Designing a nanobody against a Rhodobacterales serine hydrolase

The starting design is a 113-residue nanobody that sits against a largely helical patch of a serine hydrolase from Rhodobacterales. The target sequence may be only one domain of the enzyme. All structures and binding outcomes here come from computation, and none has been measured.

Target sequence: MIRTLLVPGLDGSPAPHWQHWWAATDPTAKIVEQHSWSEPTPEAWLTEIAAATMIHPGSVLVGHSLGAIAIARLLSSWPQINVAGALMVAPAEPSRCSRIASFGSCRVAVK

Starting nanobody: DVQLVESGGGLVQPGGSLRLSCAASESINPNDILAWYRQGPGEQRELVAVIRRYGRTEYADSVKGRFTISRDNAKNMVYLLMSNLRPEDTAVYYCNRILPDPWGQGTQVTVSS

Modelled complex:
């Protein structure tokens, strides 16, 4: 049973990222998948996190960088979501825009 | 005004199978995740299966290995194939998106000997 949902930022959290090792060593922790790690959109990212919380109700959300921002936006939009808590690690600055890879969309730069 | 209409429910014996259908009245946002939910008597509504636009699926532990969600994007249809049904699967089944959410009428599934 999953108790922790790990939410990576831009480009995911491959080894040696601490989220990678957490998921690899703790069978109750899972990385929330995204369709695209390099081309994030708020709609796609929030929807995947929401689905994960509904499949694994009562989990703790642990976000890094852009993932932390995505959690914050999700909890603001859906305050009744069934999670036990949220941890936001090094949240990104969502006011930044990447250049035109997404027509008219802003993309948060991840440190 | 997107409406999602569920059908295919009915009375079935334990161990039996049913296929539920969900028809959307118009095209659904391509980034939406579509899902089947259920609500048993006196219970809260729970998610049982999800399917993404590109076909990747995920299931609640209670139905994993018994239920299969599928999607026909050309027809705006979502299906739930339920196999090896148990009395605990008795519920009203709903189809919806993950985030915005008027609920349909649902379709009743009753598993009883």

Residues are numbered sequentially along each chain, without an antibody numbering scheme. The binder's I33, in CDR1, lies against the target's T47 and E48. From CDR3, I98 covers the target's T47, A50, A51 and M54, while L99 reaches T47, A50 and W78. The binder's framework residues Y37 and L47 meet the target's M54, and L47 and V50 meet its I55.

CDR2 supplies the charge pairs. The binder's R52 and R56 form salt bridges with the target's E48, and its E58 forms one with the target's K30. Nearby, the binder's R56 touches the target's E33, and Y54 rests on the target's H35. The binder's D32 sits close to a like charge, the target's E43.

Each variant carries one or more substitutions in the binder and is compared with the parent, the best design up to that point.

1. What happens with Y to F at position 59, in CDR2? Result: The substitution is predicted to be tolerated, with no change in rank. Y59 only grazes the target's I55, and F59 does the same. Phenylalanine keeps the ring and drops the hydroxyl, which appears to contribute little at this edge of the interface. The parent stays.

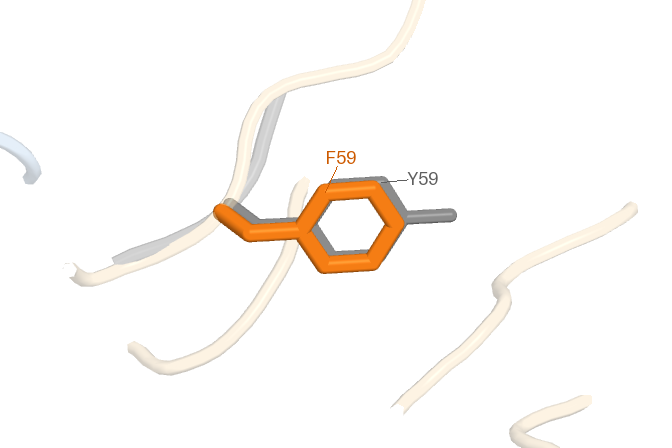
Y to F at position 59, with no target residue near enough to draw; close-ups show the old side chain in gray, the new one in orange and target residues in blue. Here and below, any dashes link polar atoms that lie close in one sampled model; the text follows the consensus of the predictions, so the two can differ.

2. How does P to G at position 100, in CDR3, fare? Result: The variant ranks better and becomes the parent. Neither residue holds a steady contact with the target, so the contacts do not explain the gain. Proline restricts the backbone and glycine frees it, which might let the neighboring I98 and L99 settle more comfortably.

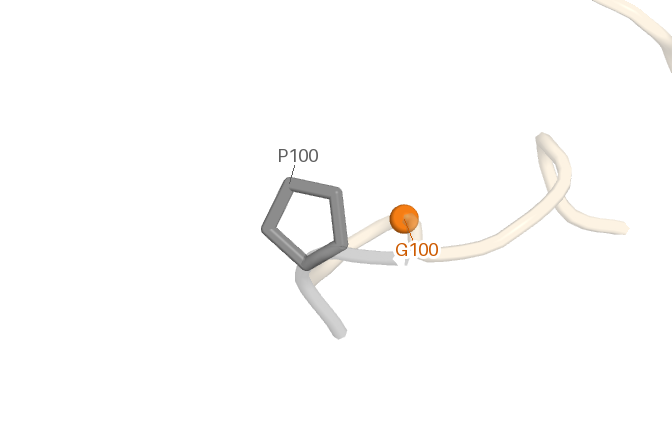
P to G at position 100, with no target residue within drawing range.

3. What comes of combining R to Y at position 52, Y to I at position 59 and I to S at position 98? Result: This is a large predicted loss, and the parent stays. The variant has no reliable placement on the target, so its contacts cannot be read. In the parent, R52 pairs with the target's E48, and I98 covers the target's T47, A50 and A51. Tyrosine lacks the charge for the first job, and serine offers little nonpolar surface for the second. Either could be responsible, and an effect from the more peripheral position 59 cannot be excluded.

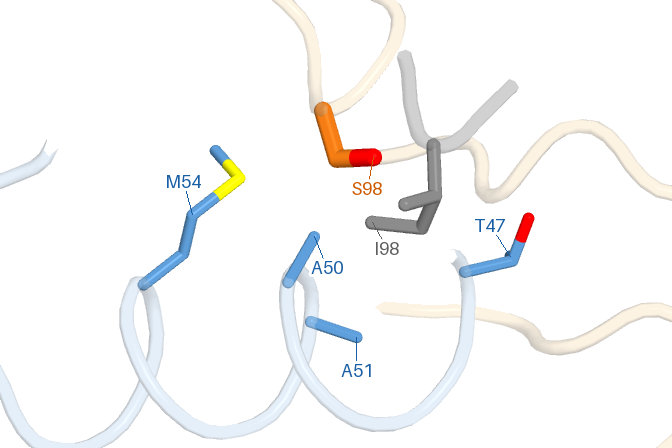
I to S at position 98, beside the target's T47, A50, A51 and M54.

4. What about R to W at position 52, Y to T at position 59 and I to F at position 98? Result: The variant ranks far worse and is dropped. Again the model cannot place the binder with confidence. Tryptophan gives up the salt bridge to the target's E48, while phenylalanine brings a wide ring to the spot where isoleucine meets the target's A50 and A51. Lost charge and crowding are both plausible causes, but neither is separated from the other or from the change at 59.

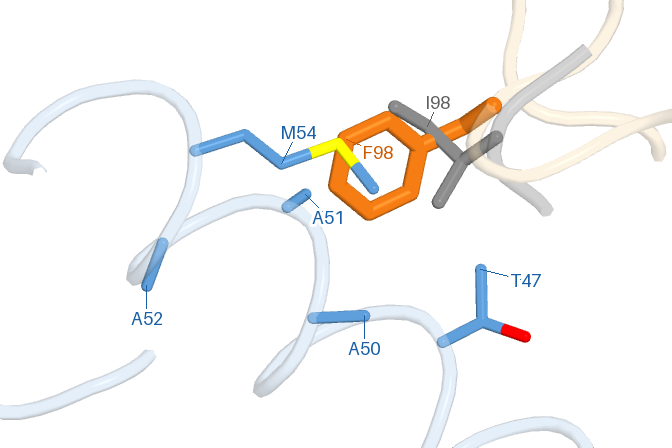
I to F at position 98, with the variant overlaid on the parent's pose near the target's T47, A50, A51, A52 and M54.

5. How does the design respond to I to V at position 33, Y to W at position 59 and I to L at position 98? Result: Together they are expected to hurt badly, so the parent is kept. No dependable binding arrangement emerges. Valine shortens the side chain facing the target's T47 and E48, and tryptophan adds bulk near its I55. Leucine matches isoleucine in size but branches farther from the backbone, which could alter the fit against the target's helix. No single substitution can be blamed.

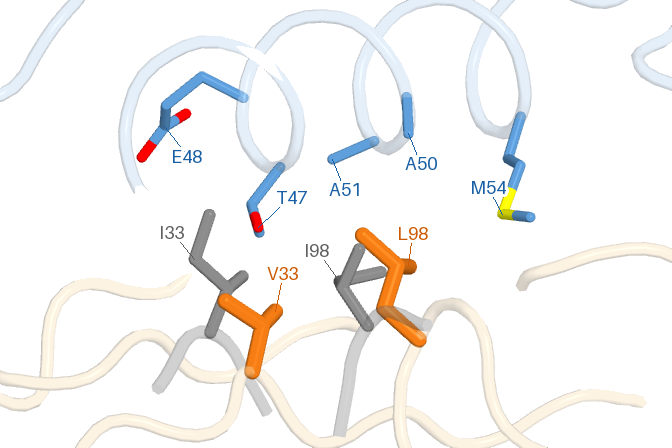
I to L at position 98 and I to V at position 33, with the target's T47, E48, A50, A51 and M54.

6. What does I to F at position 33 do alone? Result: It is computed to be strongly unfavorable and is not carried forward. I33 lies against the target's T47 and E48, whereas the F33 variant finds no trustworthy pose. Here the loss belongs to one substitution. A reasonable inference is that the ring is hard to accommodate among the side chains that surround it in this parent.

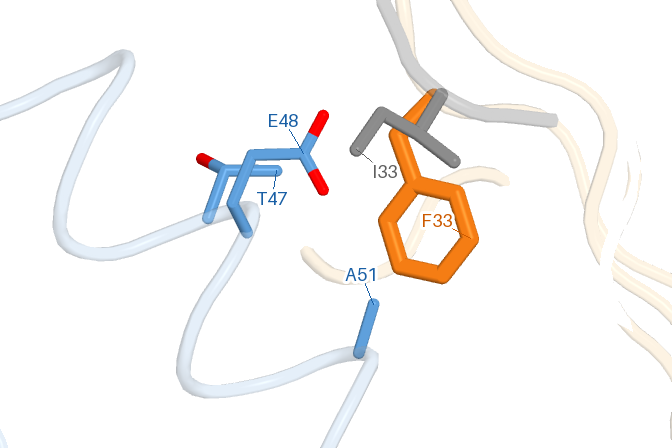
I to F at position 33, with the variant superimposed on the parent's pose by the target's T47, E48 and A51.

7. What follows from I to R at position 98? Result: The substitution is predicted to be severely damaging, and the parent stays. R98 keeps no steady hold on the target's T47, A50 or A51, and the binder shifts. Its I33 leaves the target's E48 and picks up A50 and M54, its R52 gains T47, and its L99 loses A50. The small, largely nonpolar side chains of this patch offer no partner for a positive charge, which probably explains why arginine suits it poorly.

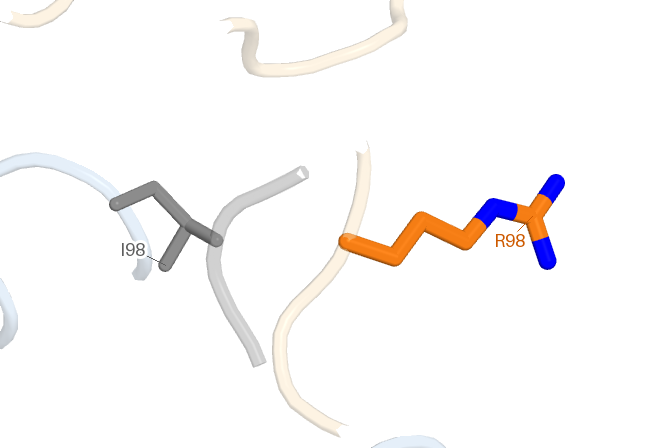
I to R at position 98, with the parent overlaid on the variant's pose and no target residue close enough to draw.

8. Where do E to P at position 58, I to L at position 98 and L to F at position 99 lead? Result: The variant ranks much worse and is set aside. Its position on the target is uncertain. Proline cannot reproduce the salt bridge from E58 to the target's K30, and it constrains the backbone. Phenylalanine enlarges the residue that meets the target's A50 and W78. Leucine at 98 has now appeared in two large losses, but always in company, so its role remains open.

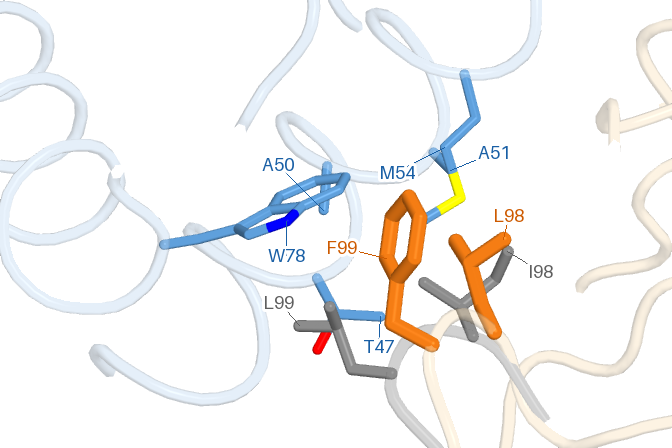
L to F at position 99 and I to L at position 98, placed on the parent's pose beside the target's T47, A50, A51, M54 and W78.

9. What is the effect of I to L at position 33, Y to R at position 54 and G to N at position 55? Result: The variant ranks about level with the parent, which stays. L33 preserves the contacts with the target's T47 and E48. R54 gives up the tyrosine's contact with the target's H35, but the binder's R53 now touches that histidine and may compensate. Position 55 has no steady contact before or after.

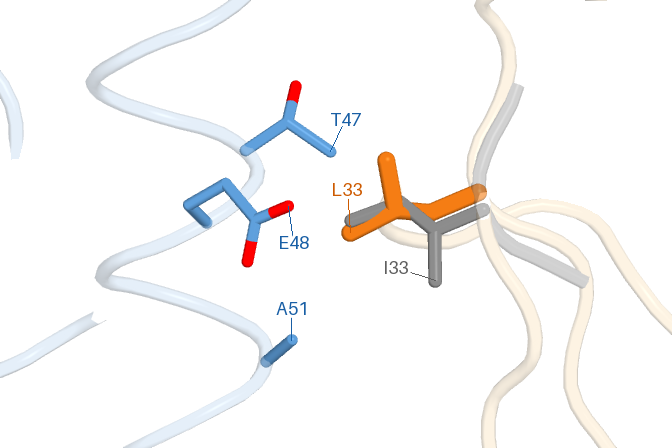
I to L at position 33, next to the target's T47, E48 and A51.

10. How does I to V at position 33 fare alongside Y to R at position 54? Result: The pair is predicted to be tolerated, without displacing the parent. The shorter V33 still touches the target's T47 but no longer its E48, and R54 again makes no steady contact. Neither the reach to E48 from position 33 nor the ring against the target's H35 seems essential here. This also suggests that valine alone does not account for the loss in variant 5.

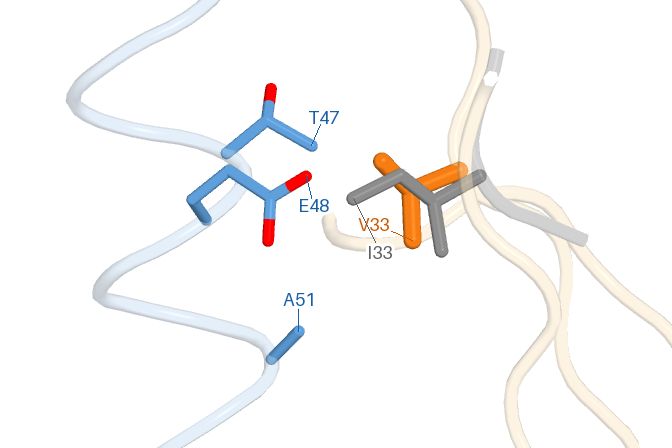
I to V at position 33, facing the target's T47, E48 and A51.

11. What happens with R to Q at position 56? Result: The substitution is computed to be neutral, and the parent is unchanged. In this parent, R56 only brushes the target's E33, and Q56 has no steady contact at all. Removing a charge probably costs little when it is so loosely engaged.

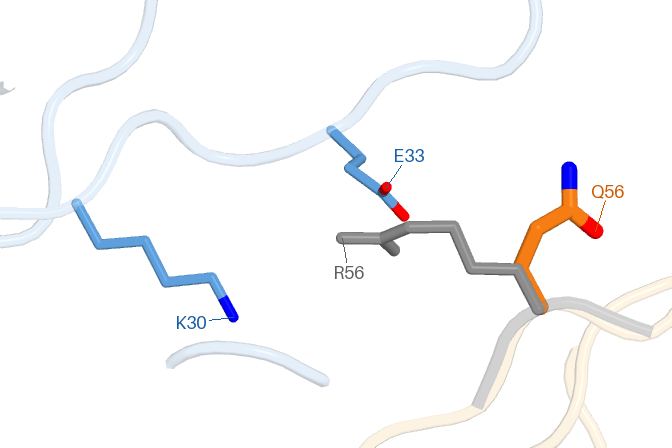
R to Q at position 56, near the target's K30 and E33.

12. What comes of R to K at position 52 with I to V at position 98? Result: This is a predicted gain, and both substitutions pass into the new parent. K52 keeps the contact and salt bridge with the target's E48. V98, one carbon smaller but still branched next to the backbone, covers the same T47, A50 and A51. Elsewhere, the binder's R53 gains contact and a hydrogen bond with the target's H35, and its R56 forms a salt bridge with the target's E33. Trimmer side chains may let CDR2 seat better, though the credit cannot be divided between them.

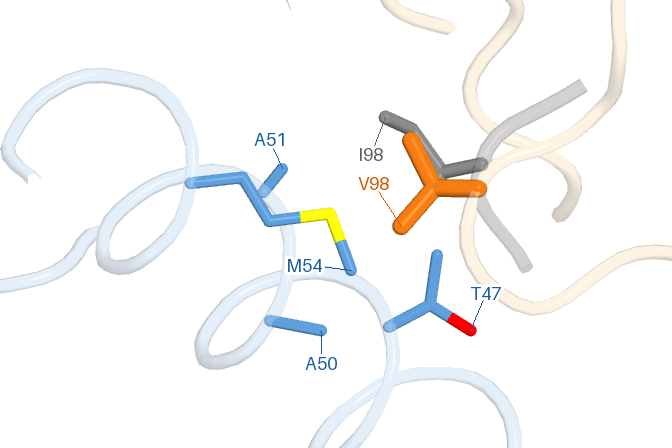
I to V at position 98, against the target's T47, A50, A51 and M54.

13. What about I to R at position 33 with K to A at position 52? Result: The pair is expected to hurt greatly and is discarded. The model gives no convincing placement. In the parent, I33 covers the target's T47, E48 and A51, while K52 pairs with E48. Alanine removes that charge, and arginine at 33 evidently does not make up for it, perhaps because its own site is partly nonpolar. Every variant so far that removes the charge at 52 fares poorly, although each also changes something else.

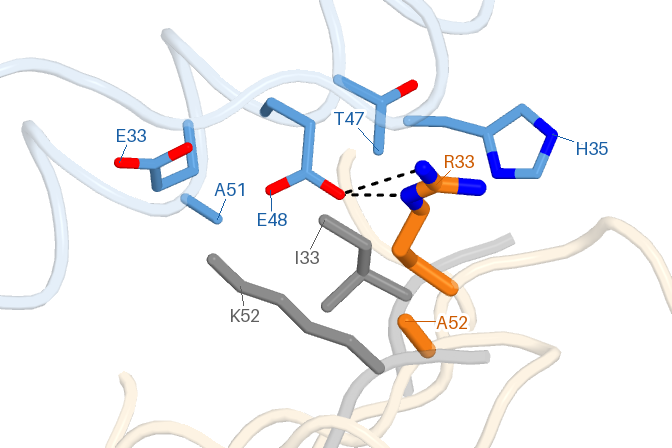
I to R at position 33 and K to A at position 52, with the target's E33, H35, T47, E48 and A51.

14. How do V to I at position 98 and L to V at position 99 fare? Result: They are computed to be highly unfavorable, so the parent stays. The binder has no well-defined pose. The parent's L99 reaches the target's A50, L74 and W78, a nonpolar group that valine may be too short to span. Because earlier parents carry I98, position 99 is the likelier cause, but this variant does not isolate it.

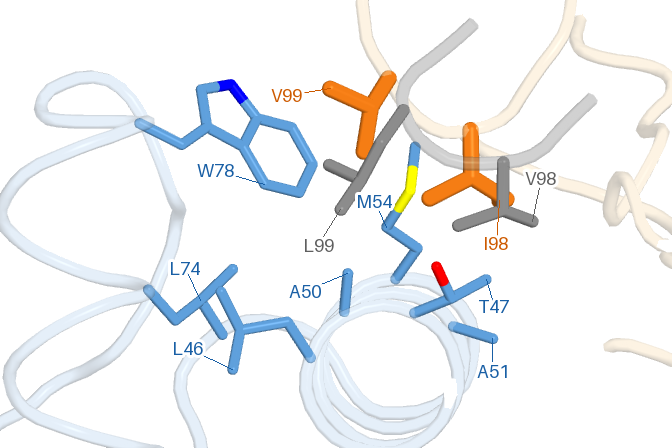
V to I at position 98 and L to V at position 99, among the target's L46, T47, A50, A51, M54, L74 and W78.

15. What follows from I to F at position 33, R to K at position 56 and E to D at position 58? Result: The combination is predicted to be advantageous and becomes the parent. F33 covers the target's T47, E48 and A51, as I33 does. K56 retains the salt bridge to the target's E33, and D58 retains both the bridge to K30 and the contact with I55. The binder's K52 loses its close packing with E48, and R53 loses its hydrogen bond to H35, so the contacts do not explain the gain.

The same phenylalanine brings a large predicted loss in variant 6. It now has smaller residues at 52, 56, 58 and 98, which may give the ring room. The benefit belongs to the combination, and cannot be assigned to F33 alone.

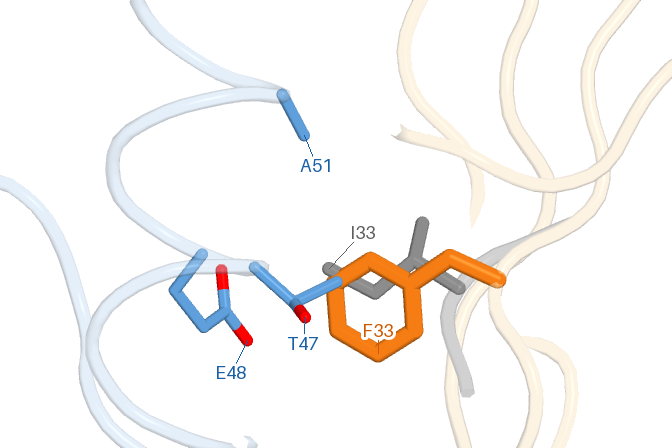
I to F at position 33, alongside the target's T47, E48 and A51.

16. What is the effect of F to L at position 33 with D to E at position 101, in CDR3? Result: The variant ranks worse, and the parent is retained. L33 touches the target's T47 and E48 but misses A51, and the binder's L99 loses the target's L74. Position 101 makes no steady contact with either acid. Thinner nonpolar packing may be the cause, although E101 could act through the loop. Leucine is tolerated in variant 9, but there it replaces isoleucine in a different parent.

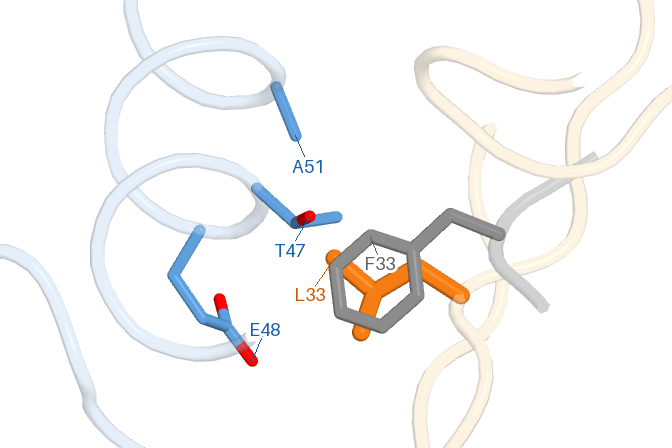
F to L at position 33, beside the target's T47, E48 and A51.

17. How does the design respond to Y to F at position 54 with K to I at position 56? Result: The predicted outcome is essentially unchanged, and the parent stays. F54 rests on the target's H35 just as tyrosine does, so the hydroxyl seems dispensable. I56 gives up the salt bridge to the target's E33, while the binder's K52 regains close contact with E48. As in variant 11, the charge at 56 appears optional.

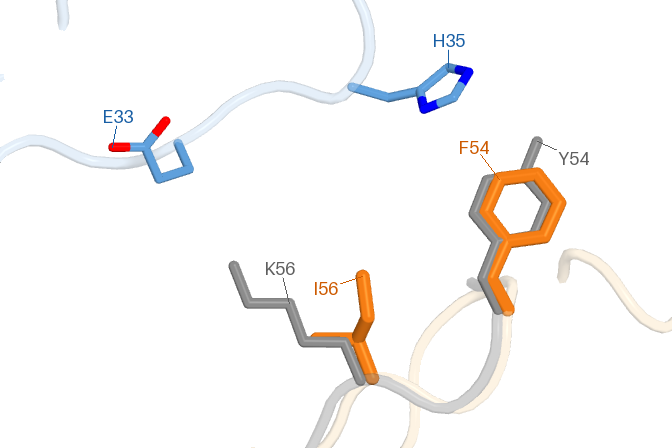
Y to F at position 54 and K to I at position 56, with the target's E33 and H35.

The best design overall is variant 15. It carries G100 from variant 2, K52 and V98 from variant 12, and its own F33, K56 and D58. It ranks far better than the starting design, and its interface is predicted with moderate confidence.

Final nanobody: DVQLVESGGGLVQPGGSLRLSCAASESINPNDFLAWYRQGPGEQRELVAVIKRYGKTDYADSVKGRFTISRDNAKNMVYLLMSNLRPEDTAVYYCNRVLGDPWGQGTQVTVSS

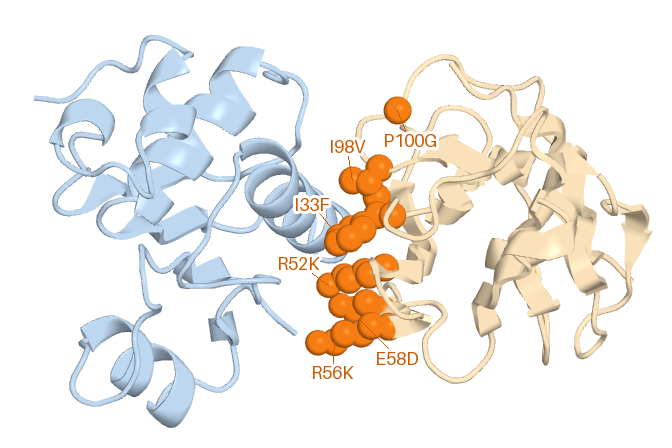
The whole final complex, with the target in pale blue, the binder in pale orange and the side chains that differ from the start as orange spheres.

The predictions favor a closely fitted nonpolar center on this target. Binder position 98 suits a compact, beta-branched residue, valine or isoleucine, against the target's T47 and A51. Leucine at 99 reaches the target's A50, L74 and W78, and glycine is favored over proline just after it. Position 33 suits a hydrophobic side chain over the target's T47, E48 and A51, with phenylalanine favored only in the company of the smaller residues of the final design. The binder's L47 and V50 cover the target's M54 and I55 region, though neither is varied here.

Around that center, the best-ranked designs keep a positive residue at binder position 52 for the target's E48 and an acidic one at 58 for the target's K30. The binder's contacts from 54 to the target's H35 and from 56 to its E33 look more negotiable, and position 59 accepts either tyrosine or phenylalanine.

The clearest things to avoid, by these predictions, are arginine at 98 and phenylalanine at 33 without supporting changes. Removing the charge at 52 or 58, putting serine, leucine or phenylalanine at 98, resizing 99 or placing arginine at 33 also accompanies large predicted losses, though only in variants with several substitutions.